The target was a DNA-binding transcriptional regulator of the MarR family, from Betaproteobacteria.

Target sequence: MNFLPTLKNLVLTYQSFEQYSAPHIKSMGLTMTQFDVIATLGNQPPMTCKDLGDKTLVTKGTLTGVLERLHDKGIIHRSVNQADARSQMIGLTKKGQQLFEKVFPEHLQHLEKAFGQLSKQDLNELTNALQKLRAVFINQ

Starting nanobody, numbered sequentially along the chain: QVQLQESGGGLVQAGGSLRLSCAVSGITVSDYFMYWYRQAPGKQRELVAIITPLGNTNYADSAKGRFTISRDNTKNTVYLQMDNLKPEDTAVYYCNAIKLYDDYWGQGTQVTVSS

Co-folded model of the target and the binder:
């Protein structure tokens, strides 16, 4: 069983990232889930709820409640899916796009303070290792 | 294949001007947050300017009032107009394109400001 230290560090690394990222997102008036949805929709054509769920990285569970709250705030809109009238397309409103353009670069600059401590080579090695690890699970 | 190619760097005297260009292929610049960064020898890379997909701009304090980022969507090119250059502006200038988790970089162009 040589993999237990790898599993431990995977979980601890994500927890440390979340603890670093979430307070900054909260200081901008958003939850991590709201930020993830806004960033995923940012500057993209409207998409289905299924597509949005597949593309969001840190959002867990159903998107229904998050989308209702963002809709109530005027951040997202729903439109007719021309290819399938049983589903709706979700996109940012003008207000939502303006919010995205403010908060996304601000959060990236916050992340740069941490990730910028690593060299380009360090980041490439980590990315390759994480892709290799992920492939073990998606090939099941 | 995505390529970002900076040009327009060179040697200039203090108080002079340069215009940097970032010619982009493989992506549409108006879909991306477009950045200019610079890095002087032995220093960390620092943000200079941003132009957003909507065309909103923002500048580092060191660039405000002297530098102007702009975009020509028909040429798929981003510019950095640098006026009233100072010796401390000497650096390699990099173009960077960000969308979601896409993170593309150019190779950089040298700007040298002599006193």
């Amino acid at each position: 069983m040589n993999f237990l230290p790898t599993l431990k560090n995977l979980v601890l690394t994500y927890q440390s990232f979340e603890q670093y990222s979430a307070p900054h997102i909260k200081s901008m008036g958003l939850t991590m889930t709201q930020f993830d949805v806004i960033a995923t929709l940012g500057n993209q054509p409207p998409m289905t709820c299924k597509d949005l769920g597949d593309k969001t990285l840190v959002t867990k569970g159903t998107l229904t409640g998050v989308l209702e709250r963002l809709h109530d705030k005027g951040i997202i809109h729903r439109s007719v899916n021309q290819a399938d009238a049983r589903s709706q397309m979700i996109g940012l409103t003008k207000k939502g796009q303006q919010l995205f353009e403010k908060v996304f670069p601000e959060h990236l600059q916050h992340l740069e303070k941490a990730f910028g401590q690593l060299s380009k080579q360090d980041l490439n090695e980590l990315t390759n290792a994480l892709q290799k690890l992920r492939a073990v699970f998606i090939n099941q | 294949q995505v390529q970002l190619q900076e040009s327009g760097g060179g040697l200039v005297q203090a108080g002079g001007s340069l215009r940097l260009s970032c010619a982009v292929s493989g992506i549409t610049v108006s879909d991306y947050f477009m950045y200019w960064y610079r890095q002087a020898p032995g220093k960390q890379r620092e943000l200079v300017a941003i132009i957003t997909p909507l065309g909103n701009t923002n500048y580092a304090d060191s660039a405000k009032g002297r530098f102007t980022i702009s975009r020509d969507n028909t040429k798929n090119t981003v510019y950095l107009q640098m006026d009233n250059l100072k010796p401390e502006d000497t650096a390699v200038y990099y173009c960077n394109a960000i969308k979601l988790y896409d993170d593309y970089w150019g190779q950089g162009t040298q700007v040298t400001v002599s006193s």

All structures here were modeled, so read every effect on binding as a prediction rather than a measurement.

The first mutant, P53V+D103S, was predicted to bind about as tightly as the starting design, which remained the incumbent. In CDR2, valine kept proline's contact with target N43 and added a backbone hydrogen bond to target E101, plausibly through the amide hydrogen that proline lacks. CDR3 position 103 made no lasting contact in either form. Binder I98 also gained target L108, and binder K99 gained target N43, but the extra contacts brought no net benefit.

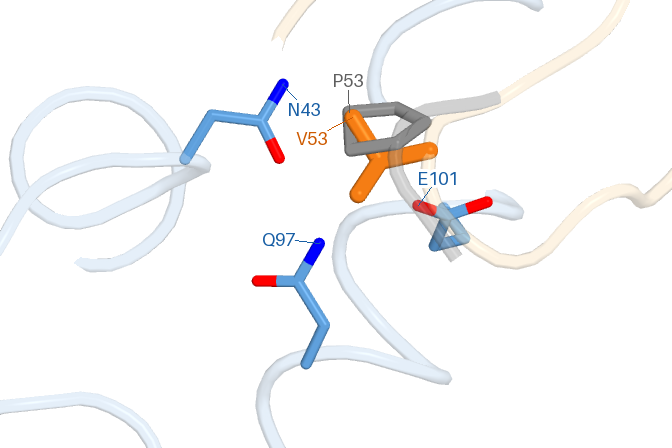
P53V beside target N43, Q97 and E101, with the old side chain in gray, the new one in orange and target residues in blue. Only one of the repeated predictions is pictured each time, with dashes for its possible hydrogen bonds; some don't hold up in repeat predictions, and the text doesn't count them.

D31T+P53V+K99R gave a large predicted loss. In the incumbent, D31 of CDR1 made a backbone hydrogen bond to target N43, and K99 of CDR3 lay against target Q44. The mutant could not be placed reliably on the target. Since P53V had been tolerated before, suspicion fell on the other two substitutions, both facing the same target loop.

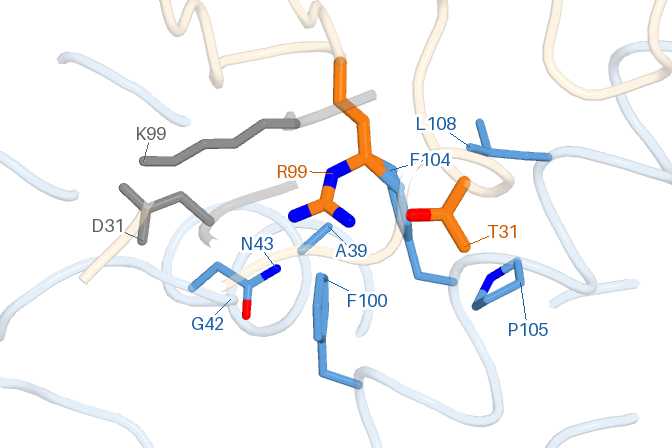
K99R and D31T, shown with target residues including G42, N43 and F104.

S30N+F33L+Y35R+P53E was predicted to bind much more weakly. No dependable binding geometry emerged, leaving only the old contacts to interpret. In CDR1, F33 had rested on target F100, E101, F104 and P105, while S30 and Y35 only grazed the surface. Removing that ring, or bringing new charges to binder positions 35 and 53, may have disrupted a largely nonpolar contact.

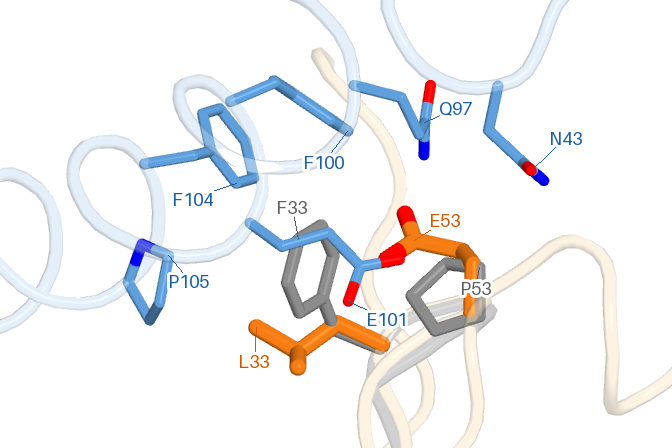
F33L and P53E, overlaid on the incumbent's pose, with target N43, F100, E101, F104 and P105.

For D102E+D103S, the predicted effect was positive, and this mutant became the incumbent. Neither CDR3 position held a stable contact with the target before or after, so the contacts did not explain the gain. The pair removed one negative charge and might have altered the loop's preferred shape.

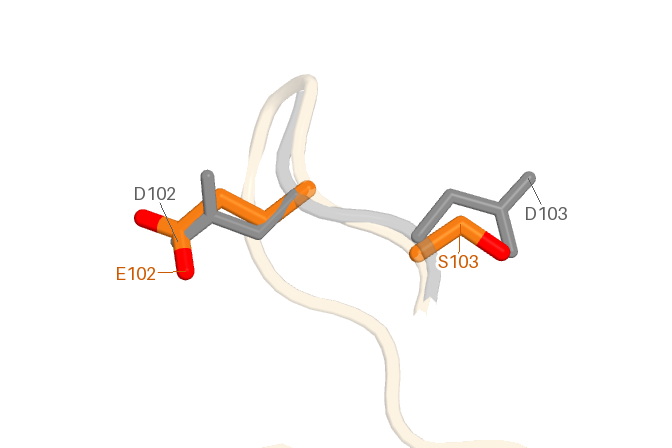
D102E and D103S, with no target residue near enough to draw.

F33I+L54I produced a large predicted loss. Isoleucine at binder position 33 still reached target F100, F104 and P105, but no longer E101. In CDR2, I54 kept its contact and backbone hydrogen bond with target E101 while giving up target Q97 and Q98. Binder N56 also lost its hydrogen bond to target E101. Two side chains branched close to the backbone apparently covered this helix less well than the originals.

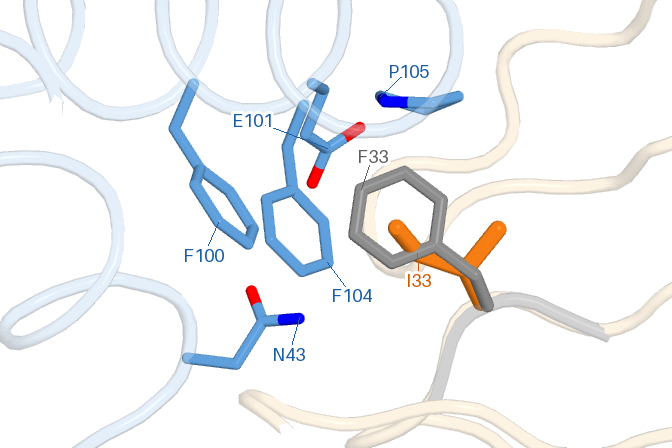
F33I among target N43, F100, E101, F104 and P105.

The F33I+Y35F mutant was predicted to bind more weakly. Binder I33 again missed target E101, and F35, lacking tyrosine's hydroxyl, stayed marginal near target L108 and Q109. Framework residues Y37 and L47 picked up contacts with target Q109. The loss was smaller than with F33I+L54I, suggesting that the accompanying substitution mattered, although F33I was the common suspect.

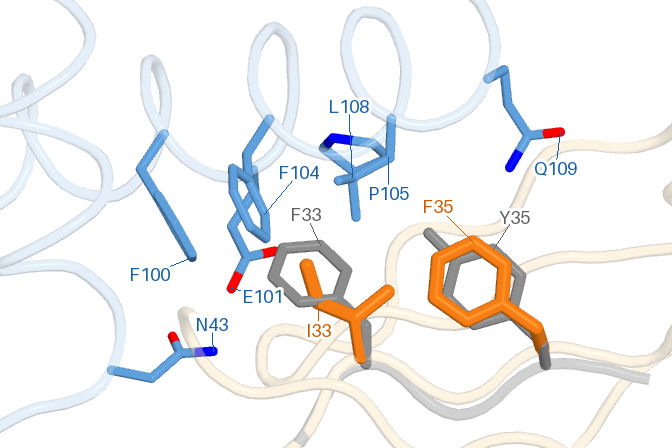
F33I and Y35F, with target residues including E101, F104, L108 and Q109.

P53I+L100V had a negative predicted effect. Binder I53 preserved the contact with target N43. In CDR3, L100 had leaned on target A39 and T40; the shorter valine kept A39 but exchanged T40 for target F100 and F104. Reaching those aromatic residues was evidently not enough, and the contacts did not reveal which substitution was responsible.

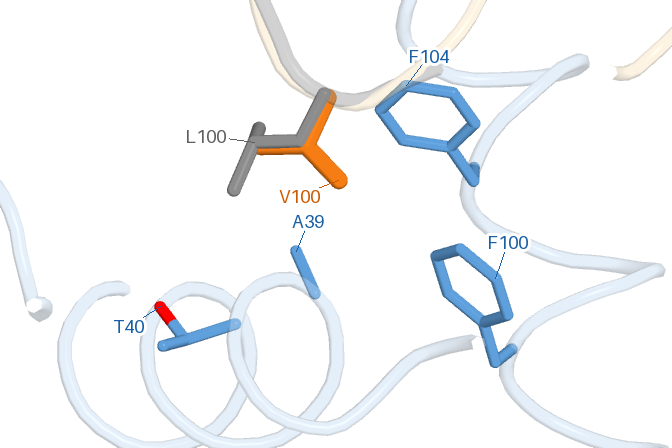
L100V near target A39, T40, F100 and F104.

With F33M+K99H, the nanobody was predicted to bind far more weakly. Its position on the target became uncertain. Methionine is hydrophobic but flexible, and may have been a poor replacement for a flat ring against target F100, F104 and P105. Histidine may also have lacked the reach that let binder K99 meet target Q44.

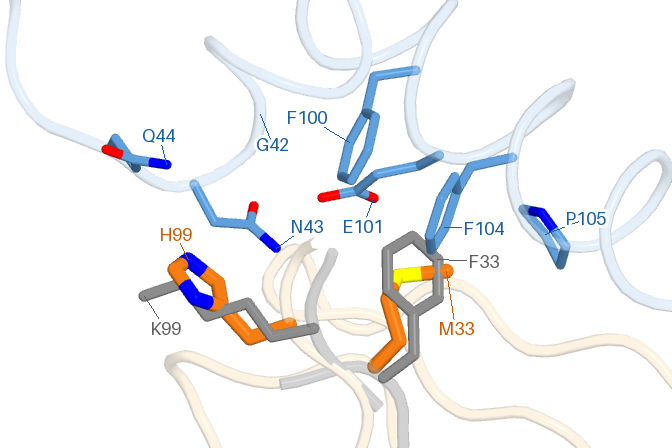
F33M and K99H, with target residues including Q44, F100, F104 and P105.

A large predicted loss followed F33Y+Y35L+L54N. The model offered no trustworthy arrangement of the complex. The substitutions added a hydroxyl to the binder's F33 ring, shrank the peripheral Y35, and put a polar amide where L54 had contacted target Q97, Q98 and E101. Greater polarity at two packed positions was a plausible cause.

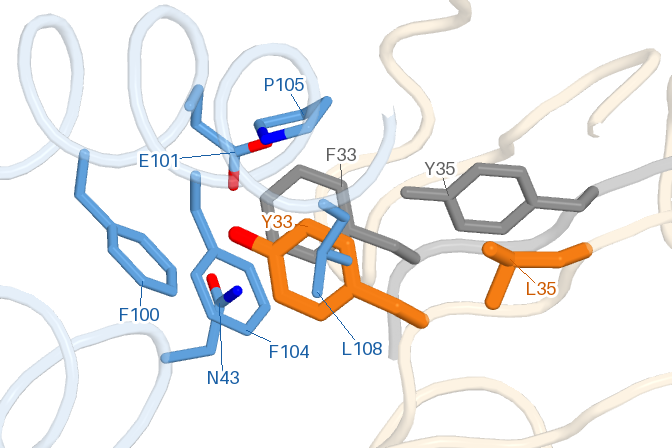
F33Y and Y35L, with target residues including F100, F104, P105 and L108.

V29S+D31G+Y35I+P53V was predicted to bind more tightly, and all four substitutions were carried forward. In CDR1, S29 had no persistent contact, G31 gave up the hydrogen bond to target N43, and I35 only brushed target L108. Binder V53 again made a backbone hydrogen bond to target E101. The nanobody also shifted, losing the contact between its L100 and target A39 but engaging more framework: binder Y37 met target E112, while binder Q44 hydrogen-bonded to the backbone of target K113 and rested on target G116. That repositioning may explain the gain, which could not be assigned to one substitution.

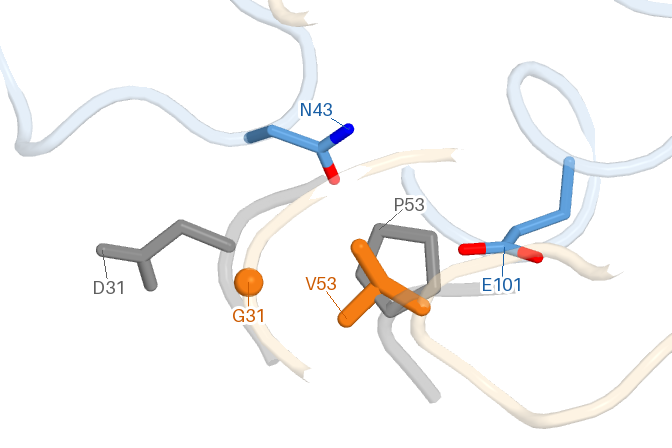
P53V and D31G beside target N43 and E101.

The predicted effect of N58R+L100I was strongly negative. In CDR2, arginine kept the contact with target P105 but traded asparagine's hydrogen bond to target Q109 for a salt bridge with target E106. Binder I100 only skimmed the surface where leucine had sat against target T40. Framework R45 also lost hydrogen bonds to the backbone of target F115 and L118. The salt bridge seemingly could not compensate for these losses.

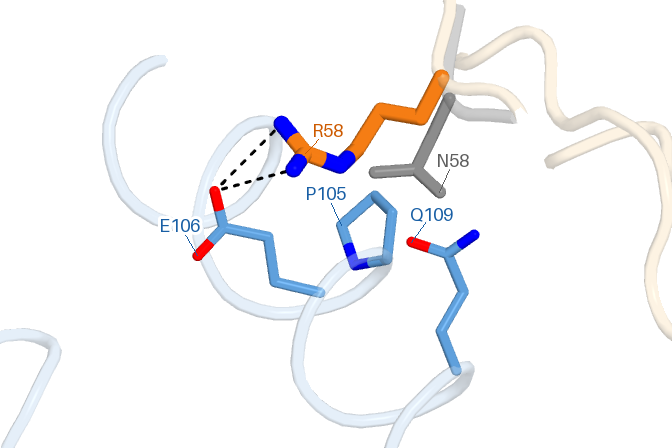
N58R beside target P105, E106 and Q109.

G31S+F33L+T52S+Y101E was predicted to bind much more weakly, and no reliable complex was obtained. Binder G31 and Y101 had made only glancing contacts, whereas F33 covered the nonpolar patch and T52 in CDR2 both contacted and hydrogen-bonded to target E101. Serine keeps a hydroxyl but loses threonine's methyl group. F33L had now appeared in two heavy losses, making it a likely but unproven contributor.

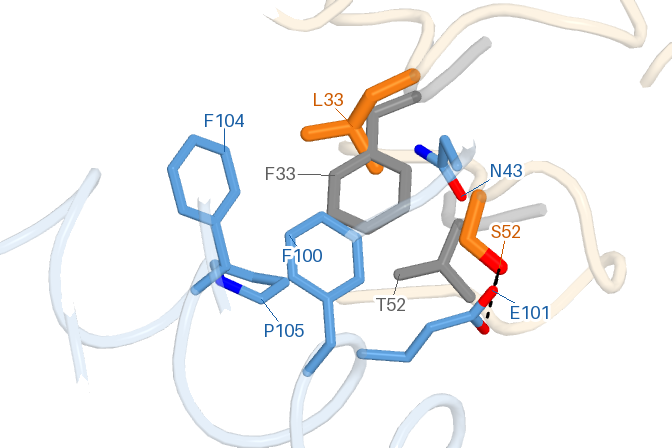
F33L and T52S with target N43, F100, E101, F104 and P105.

V53H+K99T led to a predicted loss. Binder H53 sat only loosely near target N43 and E101, without valine's backbone hydrogen bond, and T99 lost lysine's light contact with target N43 and Q44. Despite new contacts from binder S30 and I50, framework Q44 and R45 lost hydrogen bonds to target K113 and F115, respectively. The local changes may have disturbed how the whole nanobody was seated.

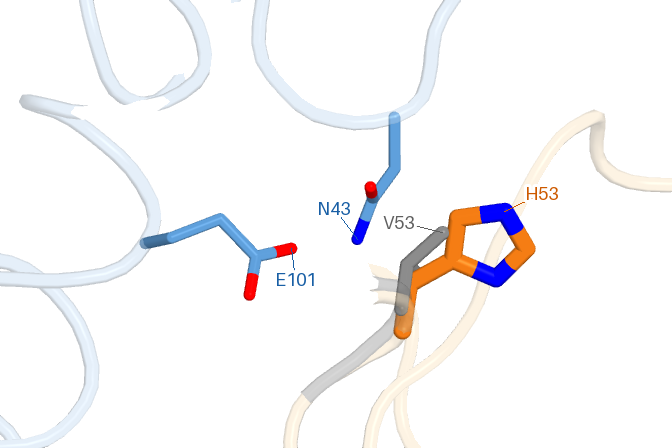
V53H next to target N43 and E101.

For G31S+I98V+K99R+E102D, the predicted loss was large. Binder positions 31 and 99 remained at the fringe of the interface, and position 102 still had no regular partner. The clear difference was at CDR3 position 98, where valine, one carbon smaller than isoleucine, no longer held target F104. Losing that hydrophobic contact was the simplest explanation, though I98V was not tested alone.

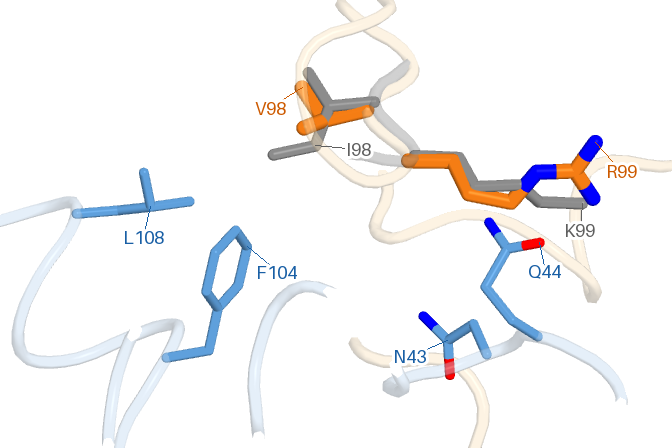
K99R and I98V with target N43, Q44, F104 and L108.

T28D+L100G+Y101F brought a predicted gain and became the incumbent. In CDR3, F101 settled against target L57, which tyrosine had only grazed; a ring without a hydroxyl plausibly suited that leucine better. Binder G100 gave up the contact with target T40, but its flexibility may have helped position the neighboring ring. D28 in CDR1 made no lasting contact, and binder V53 drew away from target N43. The individual contributions were not separable.

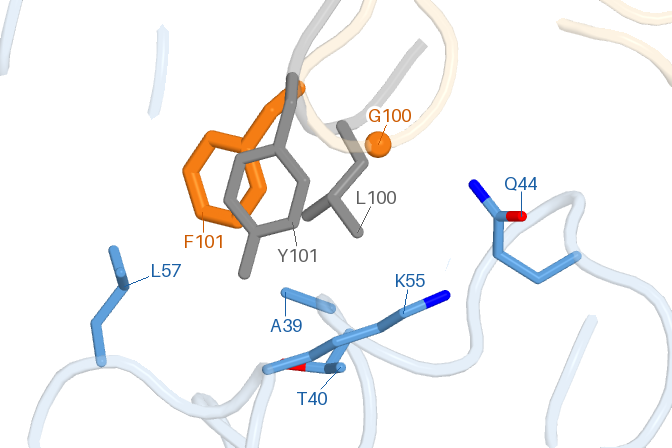
Y101F and L100G near target A39, T40, Q44, K55 and L57.

F33Y+G55H+I98V+G100N had a strongly negative predicted effect. Binder Y33 kept target F100, F104 and P105 but lost N43 and E101, and binder V53 lost its backbone hydrogen bond to target E101. Binder V98 again fell short of target F104. H55 in CDR2 and N100 in CDR3 offered little or no contact. Weakening around target E101 and F104 probably outweighed additions such as a hydrogen bond from binder Y37 to target E112.

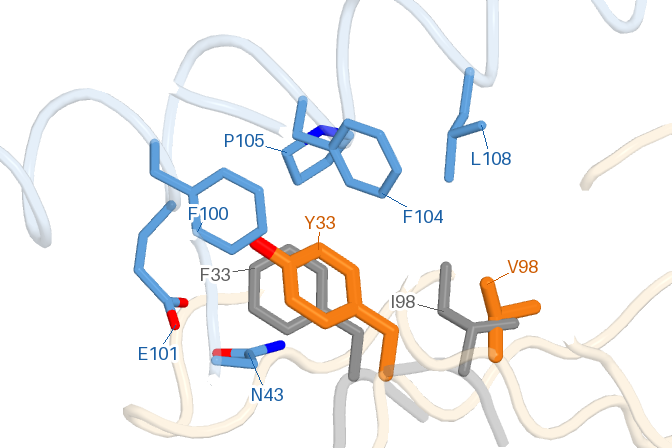
F33Y and I98V, with target residues including N43, E101 and F104.

The G31I+F33V+G55A+N58M mutant was predicted to bind far more weakly. Binder I31 spread across target N43, Q44 and P45, but V33 retained only target F100 and F104. Binder M58 lay along target P105, E106 and Q109 without asparagine's hydrogen bond, while A55 changed little. Framework Q44 and R45 also lost hydrogen bonds to the target backbone. Extra packing at the edge apparently did not replace the ring and those polar contacts.

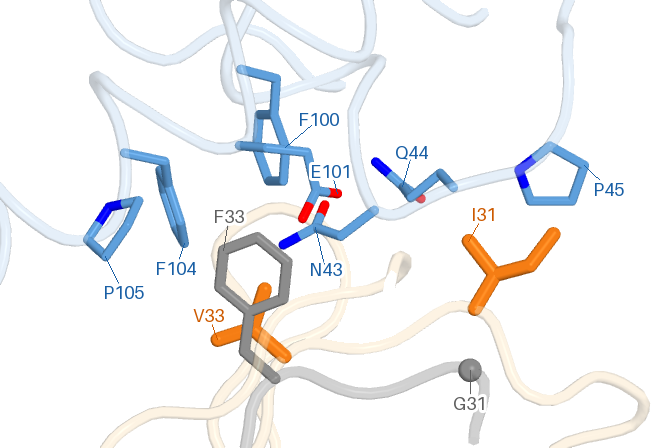
F33V and G31I, with target residues including N43, Q44, P45, F100 and F104.

G31S+F33G resulted in a large predicted loss. Binder S31 stayed as loosely associated with target N43 as glycine had been, whereas removing the F33 side chain abandoned target F100, E101, F104 and P105. Hydrogen bonds from binder R45 and V53 disappeared too, suggesting that the ring also helped hold other parts of the interface in register.

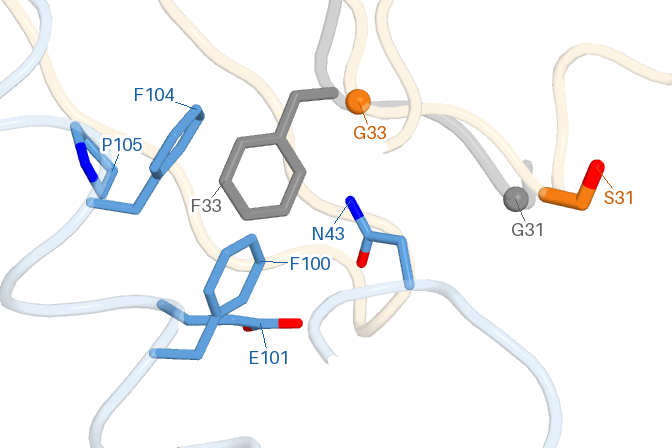
F33G and G31S with target N43, F100, E101, F104 and P105.

The best design overall carried T28D+V29S+D31G+Y35I+P53V+L100G+Y101F+D102E+D103S. It was predicted to bind much more tightly than the starting nanobody, with a confidently modeled interface.

Final sequence: QVQLQESGGGLVQAGGSLRLSCAVSGIDSSGYFMIWYRQAPGKQRELVAIITVLGNTNYADSAKGRFTISRDNTKNTVYLQMDNLKPEDTAVYYCNAIKGFESYWGQGTQVTVSS

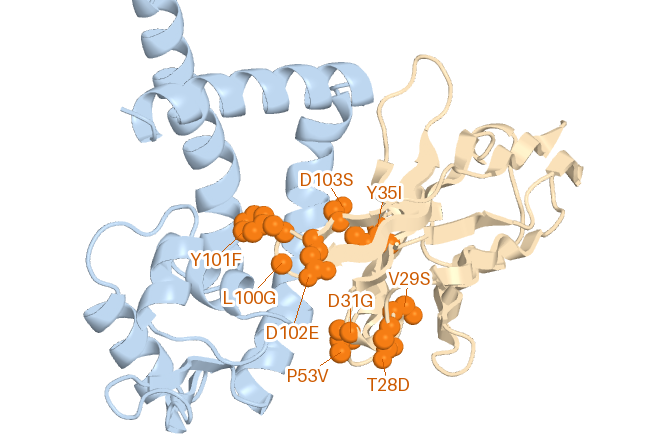
The whole final complex, with the target in pale blue, the binder in pale orange and side chains that differ from the start as orange spheres.

The predictions favored a hydrophobic center, with binder F33 over target F100, E101, F104 and P105, supported by binder I98 on target F104 and binder I50 on target P105 and L108. Beside it, they favored a CDR2 that surrounded target E101 with hydrogen bonds, from the small polar side chains of T52 and N56 and the backbones of V53 and L54. Binder N58 supplied an amide for target Q109, and binder F101, following a glycine, supplied a nonpolar ring for target L57. The favored interface also drew on the framework: Y37 and L47 lay against target E112, R45 formed a salt bridge with it, and Q44 and R45 hydrogen-bonded to the target backbone between K113 and L118.

The predictions argued against replacing binder F33: every mutant with leucine, isoleucine, methionine, tyrosine, valine or glycine there fared worse, although each carried other substitutions. With the same caveat, they disfavored shortening I98 and replacing L54, N58 or K99, the last of which ended up against target N43. They favored adjusting the loop edges only while the aromatic center, the hydrogen bonds to target E101 and the framework contacts stayed intact.